# A nanobody against 2-hydroxychromene-2-carboxylate isomerase

The starting design was a nanobody (VHH) set against 2-hydroxychromene-2-carboxylate isomerase from Pseudomonadota. All structures and outcomes here were computed, and none was checked by experiment. Residues are numbered sequentially along each chain, not by an antibody scheme.

Target sequence: MIEPDFITDLGSPNAYLVHKVLPQIESRTGARFRYRPCLLGGIFKETGNQSPFFAFADIKHKLDYEMLEVRRYVAAHDLTAFKFNSHFPMNTLTLMRMAASVELDAPDQLRAFFDAGFVGMWELDRDFTQDEVIRAHFSDAGFDADRLLARTSDTEVKAHLIANTQDAVGRGVFGMPTIFVGEEMFYGKERLAQIEAQILRQLS

Starting sequence: QVQLQESGGGLVQAGGSLRLSCAASGNIKGQGIMGWYRQAPGKEREFVAAINGRSPPKYADSVKGRFTISRDNAKNTVYLQMNSLKPEDTAVYYCASLITQYWGQGTQVTVSS

The predicted pose of the binder on its target:
């Protein structure tokens, strides 16, 4: 079994788009993507990078093209529930600490945690800068949201998210979505065909 | 539906200052990515400044140190403070919501020598 790493943060619309398509690749290949909570804001700080939805403000045609590519991806994969979050860009530190606590305490629930969070962020337009919105949303999704929120202040959880983020930067990550198939790095939502081909090569 | 309304343009002497405002209506609550662009007669629309609330504002090289973009989220308004104005700053200034690709109607700024 191949377990590619999916470097991800709930605040990335392109990570949401990849998340929605990964099950098709898993079904075709038998691979199981391992979700790795990392703080995108931390990656940007360490590498000097910026969100592609802001970085090209001075090259307006390139920024426009970025939005065109999102629309094309949505259409190509029939992701009709997708809505660009009206609170973007959002500080996701609390959410990603919650994800880190799930990775530590209940790793079998991590995929479900990301699925619930991506739905809230990119299908339901939730303002996850507000703890009460987080609490209601994740409770409705079947999580003990009070416990997850309380865990975000624990030194172990903070250190885990930092370590994940530092490890990703050390492997060359500069943005999201990023996927590793073994040691092979793939950046961007448009790389899924290359990722699948690499998985198939490593299976043989 | 988002609508953007610029104001604060006018005629000013070189070295002077103006403050442009961009009032947004509709649902851009929560810090959309906003920018200012300008277009001089016979030229392409060019970037001036952008703000997203999560990283330092971005400026065109020609305006760095002279212009400051800011926002007041309570008023749903973006500002462009323009100091040390030069005749080459003469243009129609447009406010834009970059994710939703909405534009204002523009406000004229004229800098006389």
């Amino acid at each position: 079994m191949i377990e590619p790493d999916f470097i991800t943060d709930l605040g990335s619309p392109n990570a949401y788009l990849v998340h929605k398509v990964l099950p098709q690749i898993e079904s075709r290949t038998g691979a199981r993507f391992r979700y790795r909570p990392c703080l995108l804001g931390g990656i940007f700080k360490e590498t000097g990078n910026q969100s592609p939805f802001f970085a090209f403000a001075d090259i307006k045609h390139k920024l426009d093209y970025e939005m065109l590519e999102v629309r094309r991806y949505v259409a190509a994969h029939d992701l009709t529930a997708f809505k660009f979050n009206s609170h973007f860009p959002m500080n996701t530190l609390t959410l990603m600490r919650m994800a880190a606590s799930v990775e530590l305490d209940a790793p079998d629930q991590l995929r479900a945690f990301f699925d619930a969070g991506f739905v809230g962020m990119w299908e339901l337009d939730r303002d996850f800068t507000q703890d009460e919105v987080i609490r209601a949303h994740f409770s409705d999704a079947g999580f003990d949201a009070d416990r997850l929120l309380a865990r975000t202040s624990d030194t172990e959880v903070k250190a885990h998210l930092i370590a994940n983020t530092q490890d990703a930067v050390g492997r060359g990550v500069f943005g999201m979505p990023t996927i590793f198939v073994g040691e092979e790095m793939f950046y961007g939502k448009e790389r899924l065909a290359q990722i699948e081909a690499q998985i198939l090569r490593q299976l043989s | 539906q988002v609508q953007l309304q610029e104001s604060g343009g006018g005629l000013v002497q070189a070295g002077g200052s103006l403050r442009l405002s961009c009032a947004a209506s509709g649902n851009i609550k929560g810090q959309g990515i906003m920018g200012w662009y300008r277009q001089a007669p016979g030229k392409e629309r060019e970037f001036v400044a952008a703000i997203n609330g999560r990283s330092p504002p971005k400026y065109a090289d020609s305006v760095k140190g002279r212009f400051t973009i800011s926002r007041d989220n309570a008023k749903n308004t973006v500002y462009l403070q323009m100091n040390s104005l030069k005749p080459e700053d003469t243009a129609v200034y447009y406010c834009a919501s970059l994710i939703t690709q909405y534009w204002g109607q523009g406000t004229q700024v004229t800098v006389s020598s």

The binder sat across two target loops and a helix. Its Ile33, Ala50, Asn52 and Lys58 gathered around the target's Phe54, and its Arg54 lay along the neighboring loop at Pro89. Binder framework residues Tyr37, Phe47 and Trp103 covered the target's Ala57, Asp58 and Lys60, while CDR3 met the helical face from Lys60 to Arg71.

Each mutant was compared with the parent sequence, meaning the best design up to that point, which at first was the starting design.

## CDR2 and CDR3 over the target's loops and helix

N52D changed a CDR2 asparagine that packed against the target's Phe54 and Pro89. Predicted binding was essentially unchanged, and the parent sequence stayed. Aspartate kept both partners, and the binder's Ser55 also settled against Phe54. The two side chains are nearly the same shape, which may matter more here than charge.

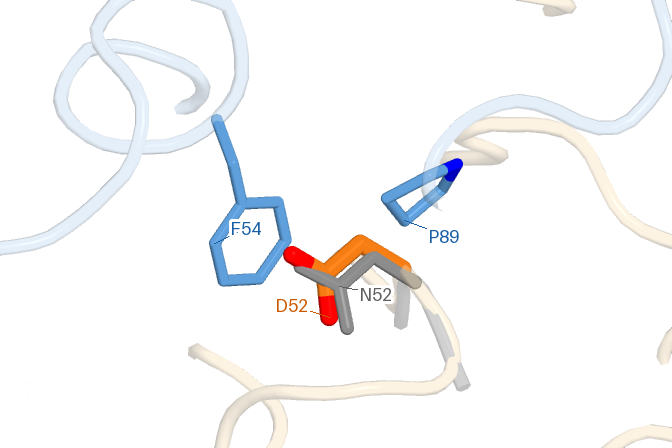
N52D beside the target's Phe54 and Pro89, with the old side chain in gray, the new one in orange and target residues in blue. These views use one predicted model apiece and draw its polar contacts as dashes; the text follows the consensus of the predictions, so the two can differ.

In CDR3, L98M replaced a leucine resting on the target's Lys60 and Leu63. Predicted affinity decreased. Methionine held Leu63 but exchanged Lys60 for Ala57. The binder's Ser55 and Lys58 gained packing, but its Gln101 lost the hydrogen bond to the target's Arg71. A flexible, unbranched chain may seat CDR3 less well on the helix.

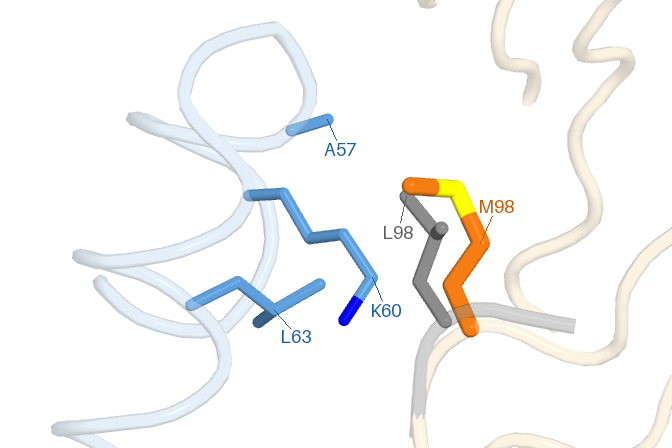
L98M with the target's Ala57, Lys60 and Leu63.

S55G removed a CDR2 side chain that only grazed the target's Gln50 and Phe54. The calculation disfavored it. Glycine made no lasting contact, and although the binder's Lys58 formed a salt bridge with the target's Asp58, its Leu98 came off Lys60. Added backbone freedom may have loosened the loop.

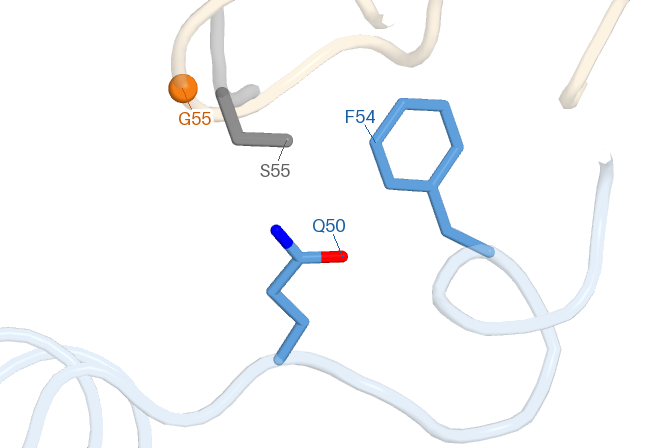
S55G near the target's Gln50 and Phe54.

I51L swapped in an isomer at a CDR2 position with only marginal contact to the target's Phe54. The predicted effect was neutral, so isoleucine was kept. Leucine was just as peripheral, and a hydrophobic residue of equal size probably supports the loop equally well.

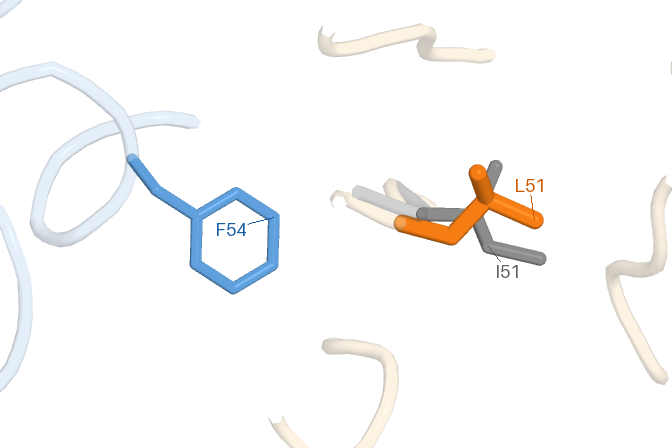
I51L and the target's Phe54.

A50T enlarged a CDR2 alanine that lay against the target's Phe54. Predicted binding was greatly reduced. The mutant had no reliable placement on the target, so no new contacts could be read. There may be room beside that ring for a methyl group but not for a branched side chain.

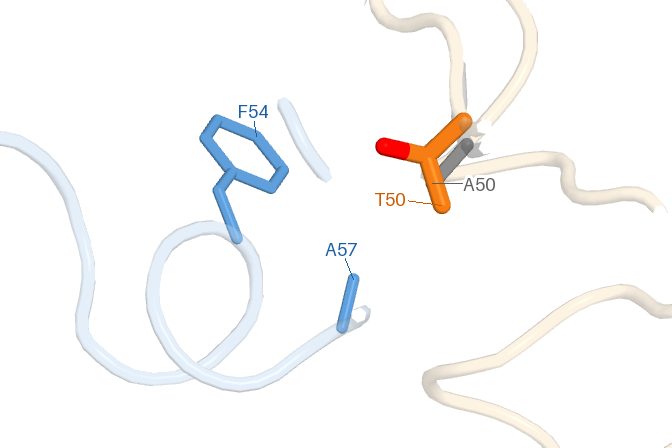
A50T with the target's Phe54 and Ala57.

R54E reversed the charge of the CDR2 arginine lying along the target's Pro89, Met90 and Asn91. The predicted effect was negative. Glutamate reached only Pro89; elsewhere the binder's Ser55 gained packing on the target's Phe54, and its Leu98 lost Lys60. A carboxylate is probably a poor cover for the nonpolar proline and methionine.

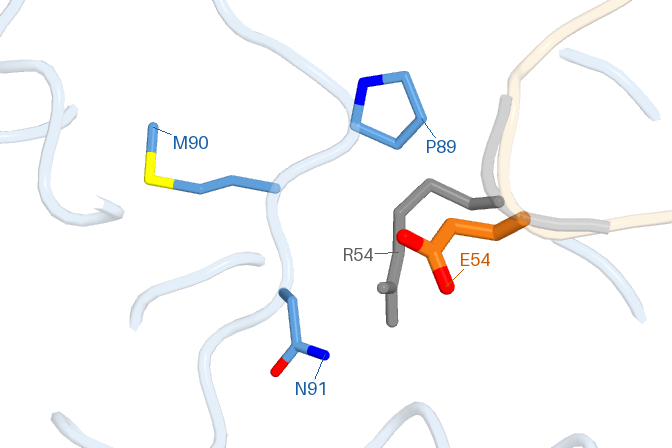
R54E beside the target's Pro89, Met90 and Asn91.

## CDR1 and the target's loop at Phe88

G32N added a side chain where a CDR1 glycine had just brushed the target's Phe88. Predicted affinity increased, and this mutant became the parent sequence. Asn32 hydrogen-bonded to the backbone of the target's His87 and Phe88, while the binder's Ile33 gave up packing on Phe53. An amide can both donate and accept hydrogen bonds, which likely suits this exposed stretch of backbone.

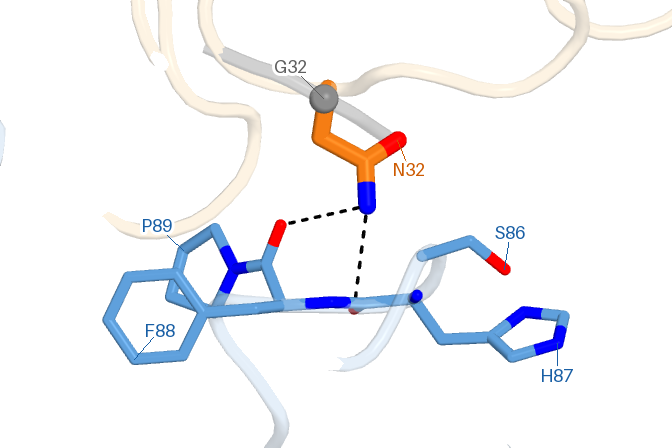
G32N with the target's Ser86, His87, Phe88 and Pro89.

K29V altered a CDR1 lysine that had no consistent contact with the target. It was strongly disfavored by the calculation, and no dependable binding mode emerged. The contacts do not explain this, though a β-branched residue might reshape CDR1.

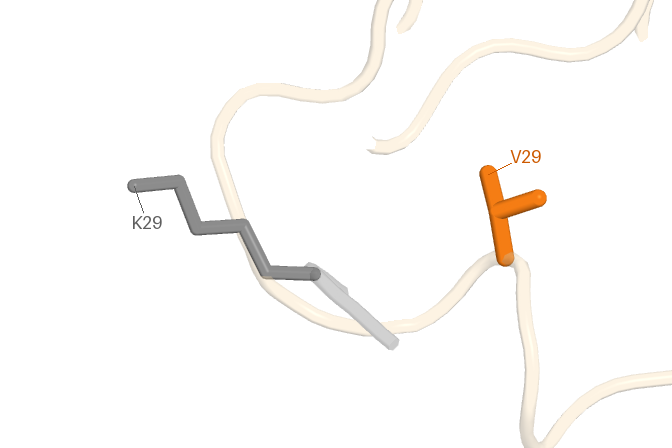
K29V laid onto the parent sequence's pose, with no target residue close enough to be drawn.

## CDR2 around the target's Phe54

P56N replaced a CDR2 proline at the fringe of the target's Phe54. Predicted affinity decreased sharply. Asparagine stayed equally marginal, but the binder's Asn32 lost its bond to His87, and its Ile33 left Phe88 and Pro89. New contacts from the binder's Lys58 to the target's Asp58, including a salt bridge, and from Leu98 to the target's Ala57 did not compensate. Proline's rigidity may help position the binder as a whole.

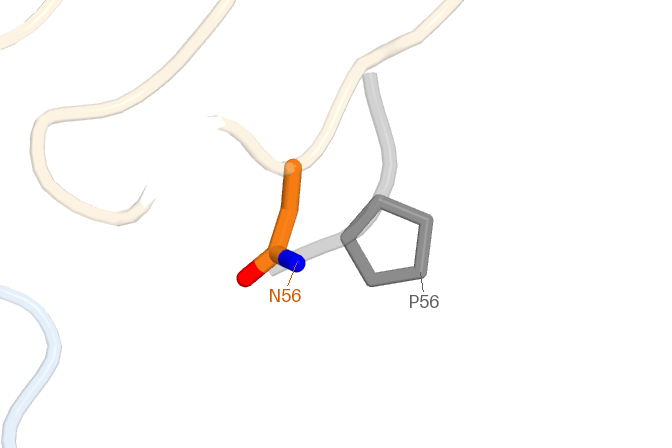
P56N, with the old binder laid onto the new pose and no target residue close enough to be drawn.

S55R put a long, charged side chain in place of the serine that skimmed the target's Gln50 and Phe54. The predicted effect was strongly negative, and the model could not place the binder with confidence. Since glycine had also fared worse, the position may need a residue that is small without being too flexible.

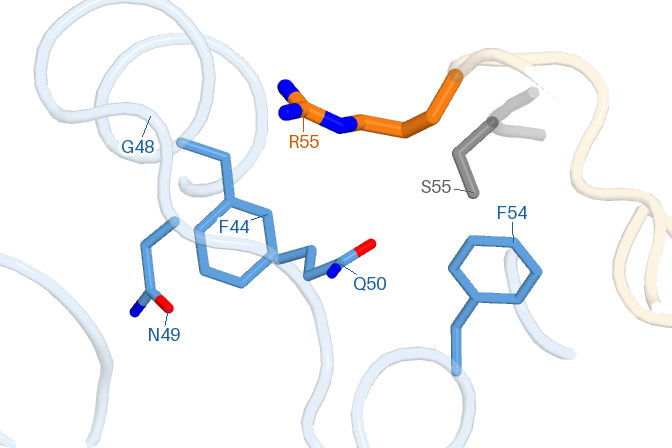
S55R with the target's Phe44, Gly48, Asn49, Gln50 and Phe54.

I51P returned to the isoleucine that scarcely met the target's Phe54. Predicted binding was much reduced. Proline touched just as little, but the binder shifted: its Asn32 lost both backbone bonds and its Ile33 left Pro89. The binder's Asn52, Lys58 and Gln101 made new contacts with the target's Gln50, Asp58 and Asp64, respectively. Unlike leucine, proline lacks a backbone NH and probably distorted the strand leading into CDR2.

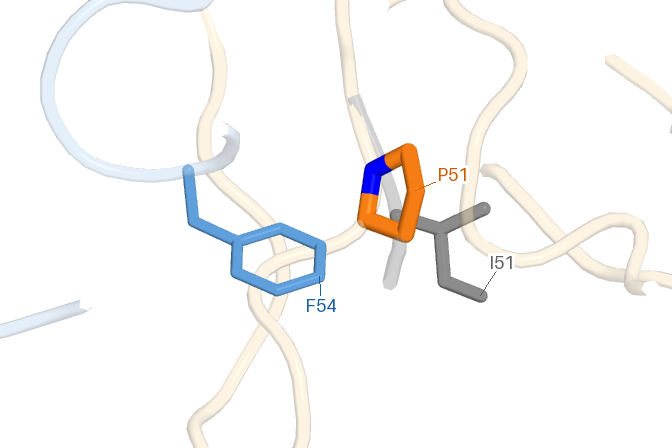
I51P and the target's Phe54.

## Contacts across the three CDRs

N32W placed an indole where the CDR1 asparagine bonded to the backbone of the target's His87 and Phe88. The calculation disfavored it by a wide margin. Tryptophan packed on Pro89 instead, and the binder's Ile99 gained Phe88, but its Tyr37 and Leu98 lost Lys60 and its Gln101 lost the bond to Arg71. The bulky ring probably forfeited the backbone bonds and also eased the binder off the helix.

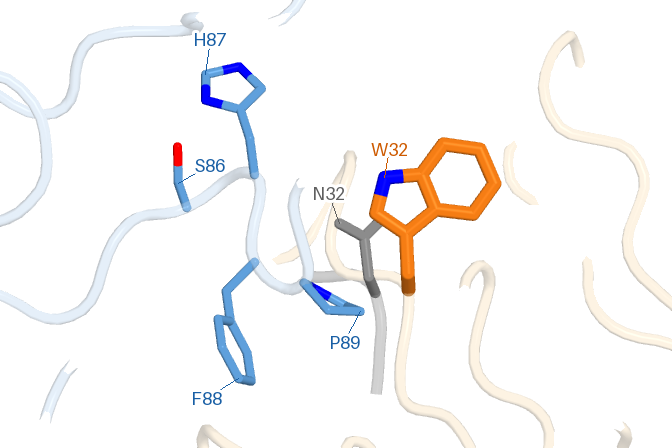
N32W with the target's Ser86, His87, Phe88 and Pro89.

L98V shortened the CDR3 leucine that packed on the target's Lys60 and Leu63. A large decrease in predicted affinity followed, with no trustworthy model of the complex. Taken with methionine, this suggests that being hydrophobic is not enough, and that leucine's particular reach and branching fit this patch.

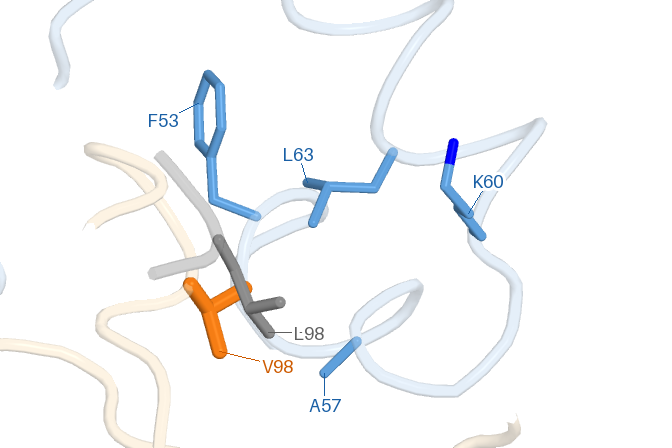
L98V with the target's Phe53, Ala57, Lys60 and Leu63.

K58W changed the CDR2 lysine that packed on the target's Phe54 and hydrogen-bonded to the backbone of its Ala55. Predicted binding was severely reduced, and the binder's position became uncertain. Lysine offers a slim nonpolar stem with a hydrogen-bond donor at the tip, a combination that a broad, rigid ring probably cannot reproduce here.

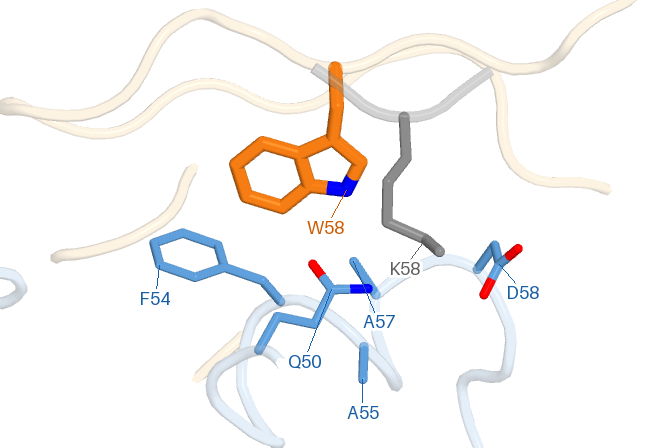
K58W with the target's Gln50, Phe54, Ala55, Ala57 and Asp58.

N32D turned the binder amide that bonded to the target's His87 and Phe88 into a carboxylate. The predicted effect was large and negative, and no convincing complex formed. Aspartate keeps the shape, but its side chain cannot donate a hydrogen bond and would likely be repelled by backbone carbonyls. The same swap had been neutral at binder position 52, where the role was packing.

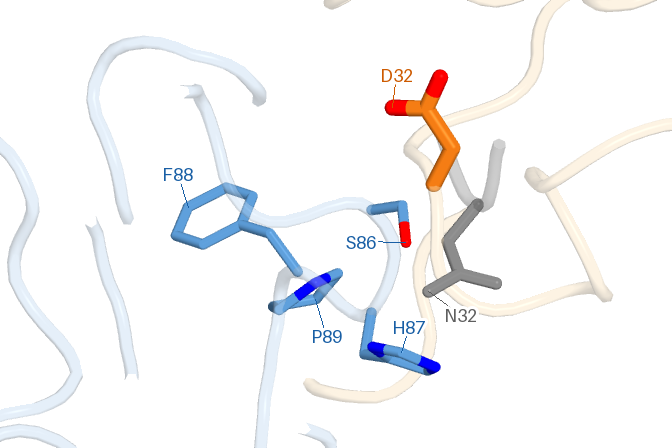
N32D with the target's Ser86, His87, Phe88 and Pro89.

N32L exchanged that same asparagine, the partner of the target's His87 and Phe88 backbone, for a nonpolar residue of similar size. Predicted affinity decreased steeply, again without a well-defined placement. With tryptophan and aspartate, this pointed to the amide itself, rather than filled space, as the source of the gain over glycine.

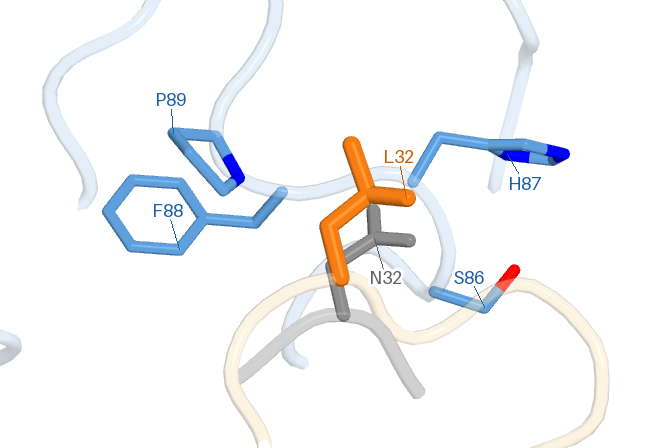
N32L with the target's Ser86, His87, Phe88 and Pro89.

## CDR2 from positions 54 to 57

R54L made a hydrophobic change to the binder arginine that ran along the target's Pro89, Met90 and Asn91. Predicted binding was improved, and the mutant became the parent sequence, retaining Asn32. Leucine kept Pro89 and Met90 and let go of Asn91. This patch seems to favor nonpolar cover: arginine's stem provided some, glutamate less, and leucine provided it without a charge.

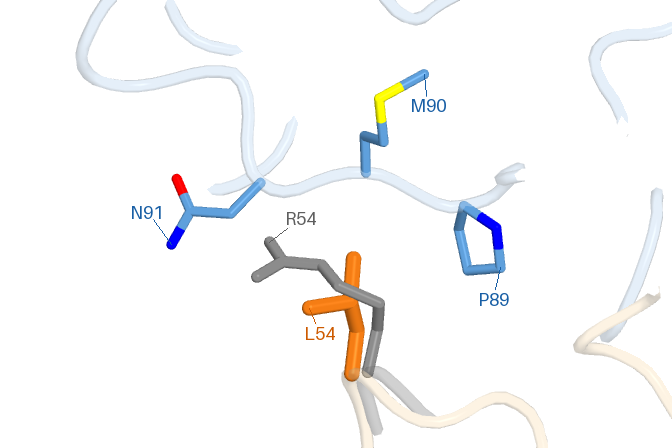
R54L beside the target's Pro89, Met90 and Asn91.

P57T replaced a CDR2 proline that made no sustained contact with the target. The change was disfavored by the calculation and was not kept. Threonine also stayed clear of the target, but the binder's Asn32 lost its bond to the backbone of Phe88. As with its neighbor Pro56, the proline may act indirectly by holding the loop's shape.

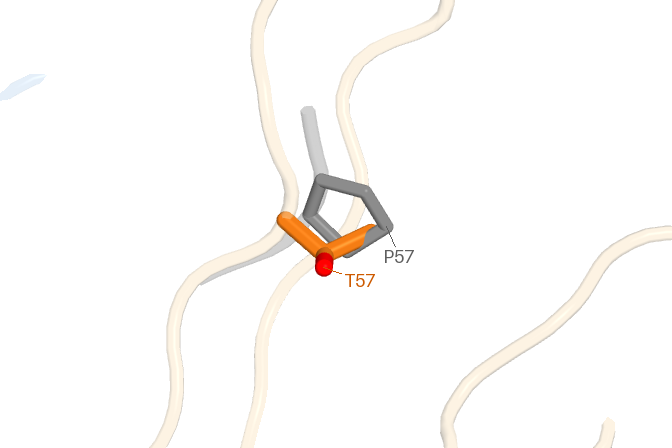
P57T, with no target residue close enough to be drawn.

## The complete interface

The best design was G32N/R54L. Its predicted binding was greatly improved over the start, and its interface was modelled with confidence.

Final sequence: QVQLQESGGGLVQAGGSLRLSCAASGNIKGQNIMGWYRQAPGKEREFVAAINGLSPPKYADSVKGRFTISRDNAKNTVYLQMNSLKPEDTAVYYCASLITQYWGQGTQVTVSS

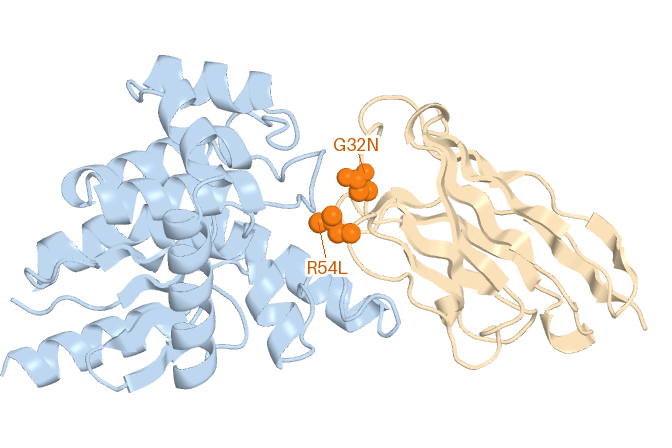
The whole final complex, with the target in pale blue, the binder in pale orange and the side chains that differ from the start as orange spheres.

Both gains came on the target's loop from His87 to Met90. There the predictions favor a neutral amide at binder position 32 to bond with the backbone, and a nonpolar leucine at 54 to cover Pro89 and Met90. Around the target's Phe54, they favor a small residue at binder position 50, a compact asparagine or aspartate at 52, and lysine at 58 to reach the backbone of Ala55. On the helix, they favor leucine at binder position 98 against Lys60 and Leu63.

The rest of the modelled interface was never varied. The binder's Ile33 and Ile99 supplied hydrophobic packing around the target's phenylalanines, its Gln101 bonded to Asp64 and Arg71, and its Tyr37, Phe47 and Trp103 covered the stretch from Ala57 to Lys60.

The predictions disfavor acidic residues at binder positions 32 and 54, hydrophobic ones at 32, and added bulk at 50, 55 and 58. They also favor keeping binder residues that touch little or nothing: Lys29, Ser55, Pro56, Pro57, and isoleucine or leucine at 51. New contacts elsewhere, including a salt bridge to the target's Asp58, did not make up in the calculation for losing hold of its Phe88 loop or its helix.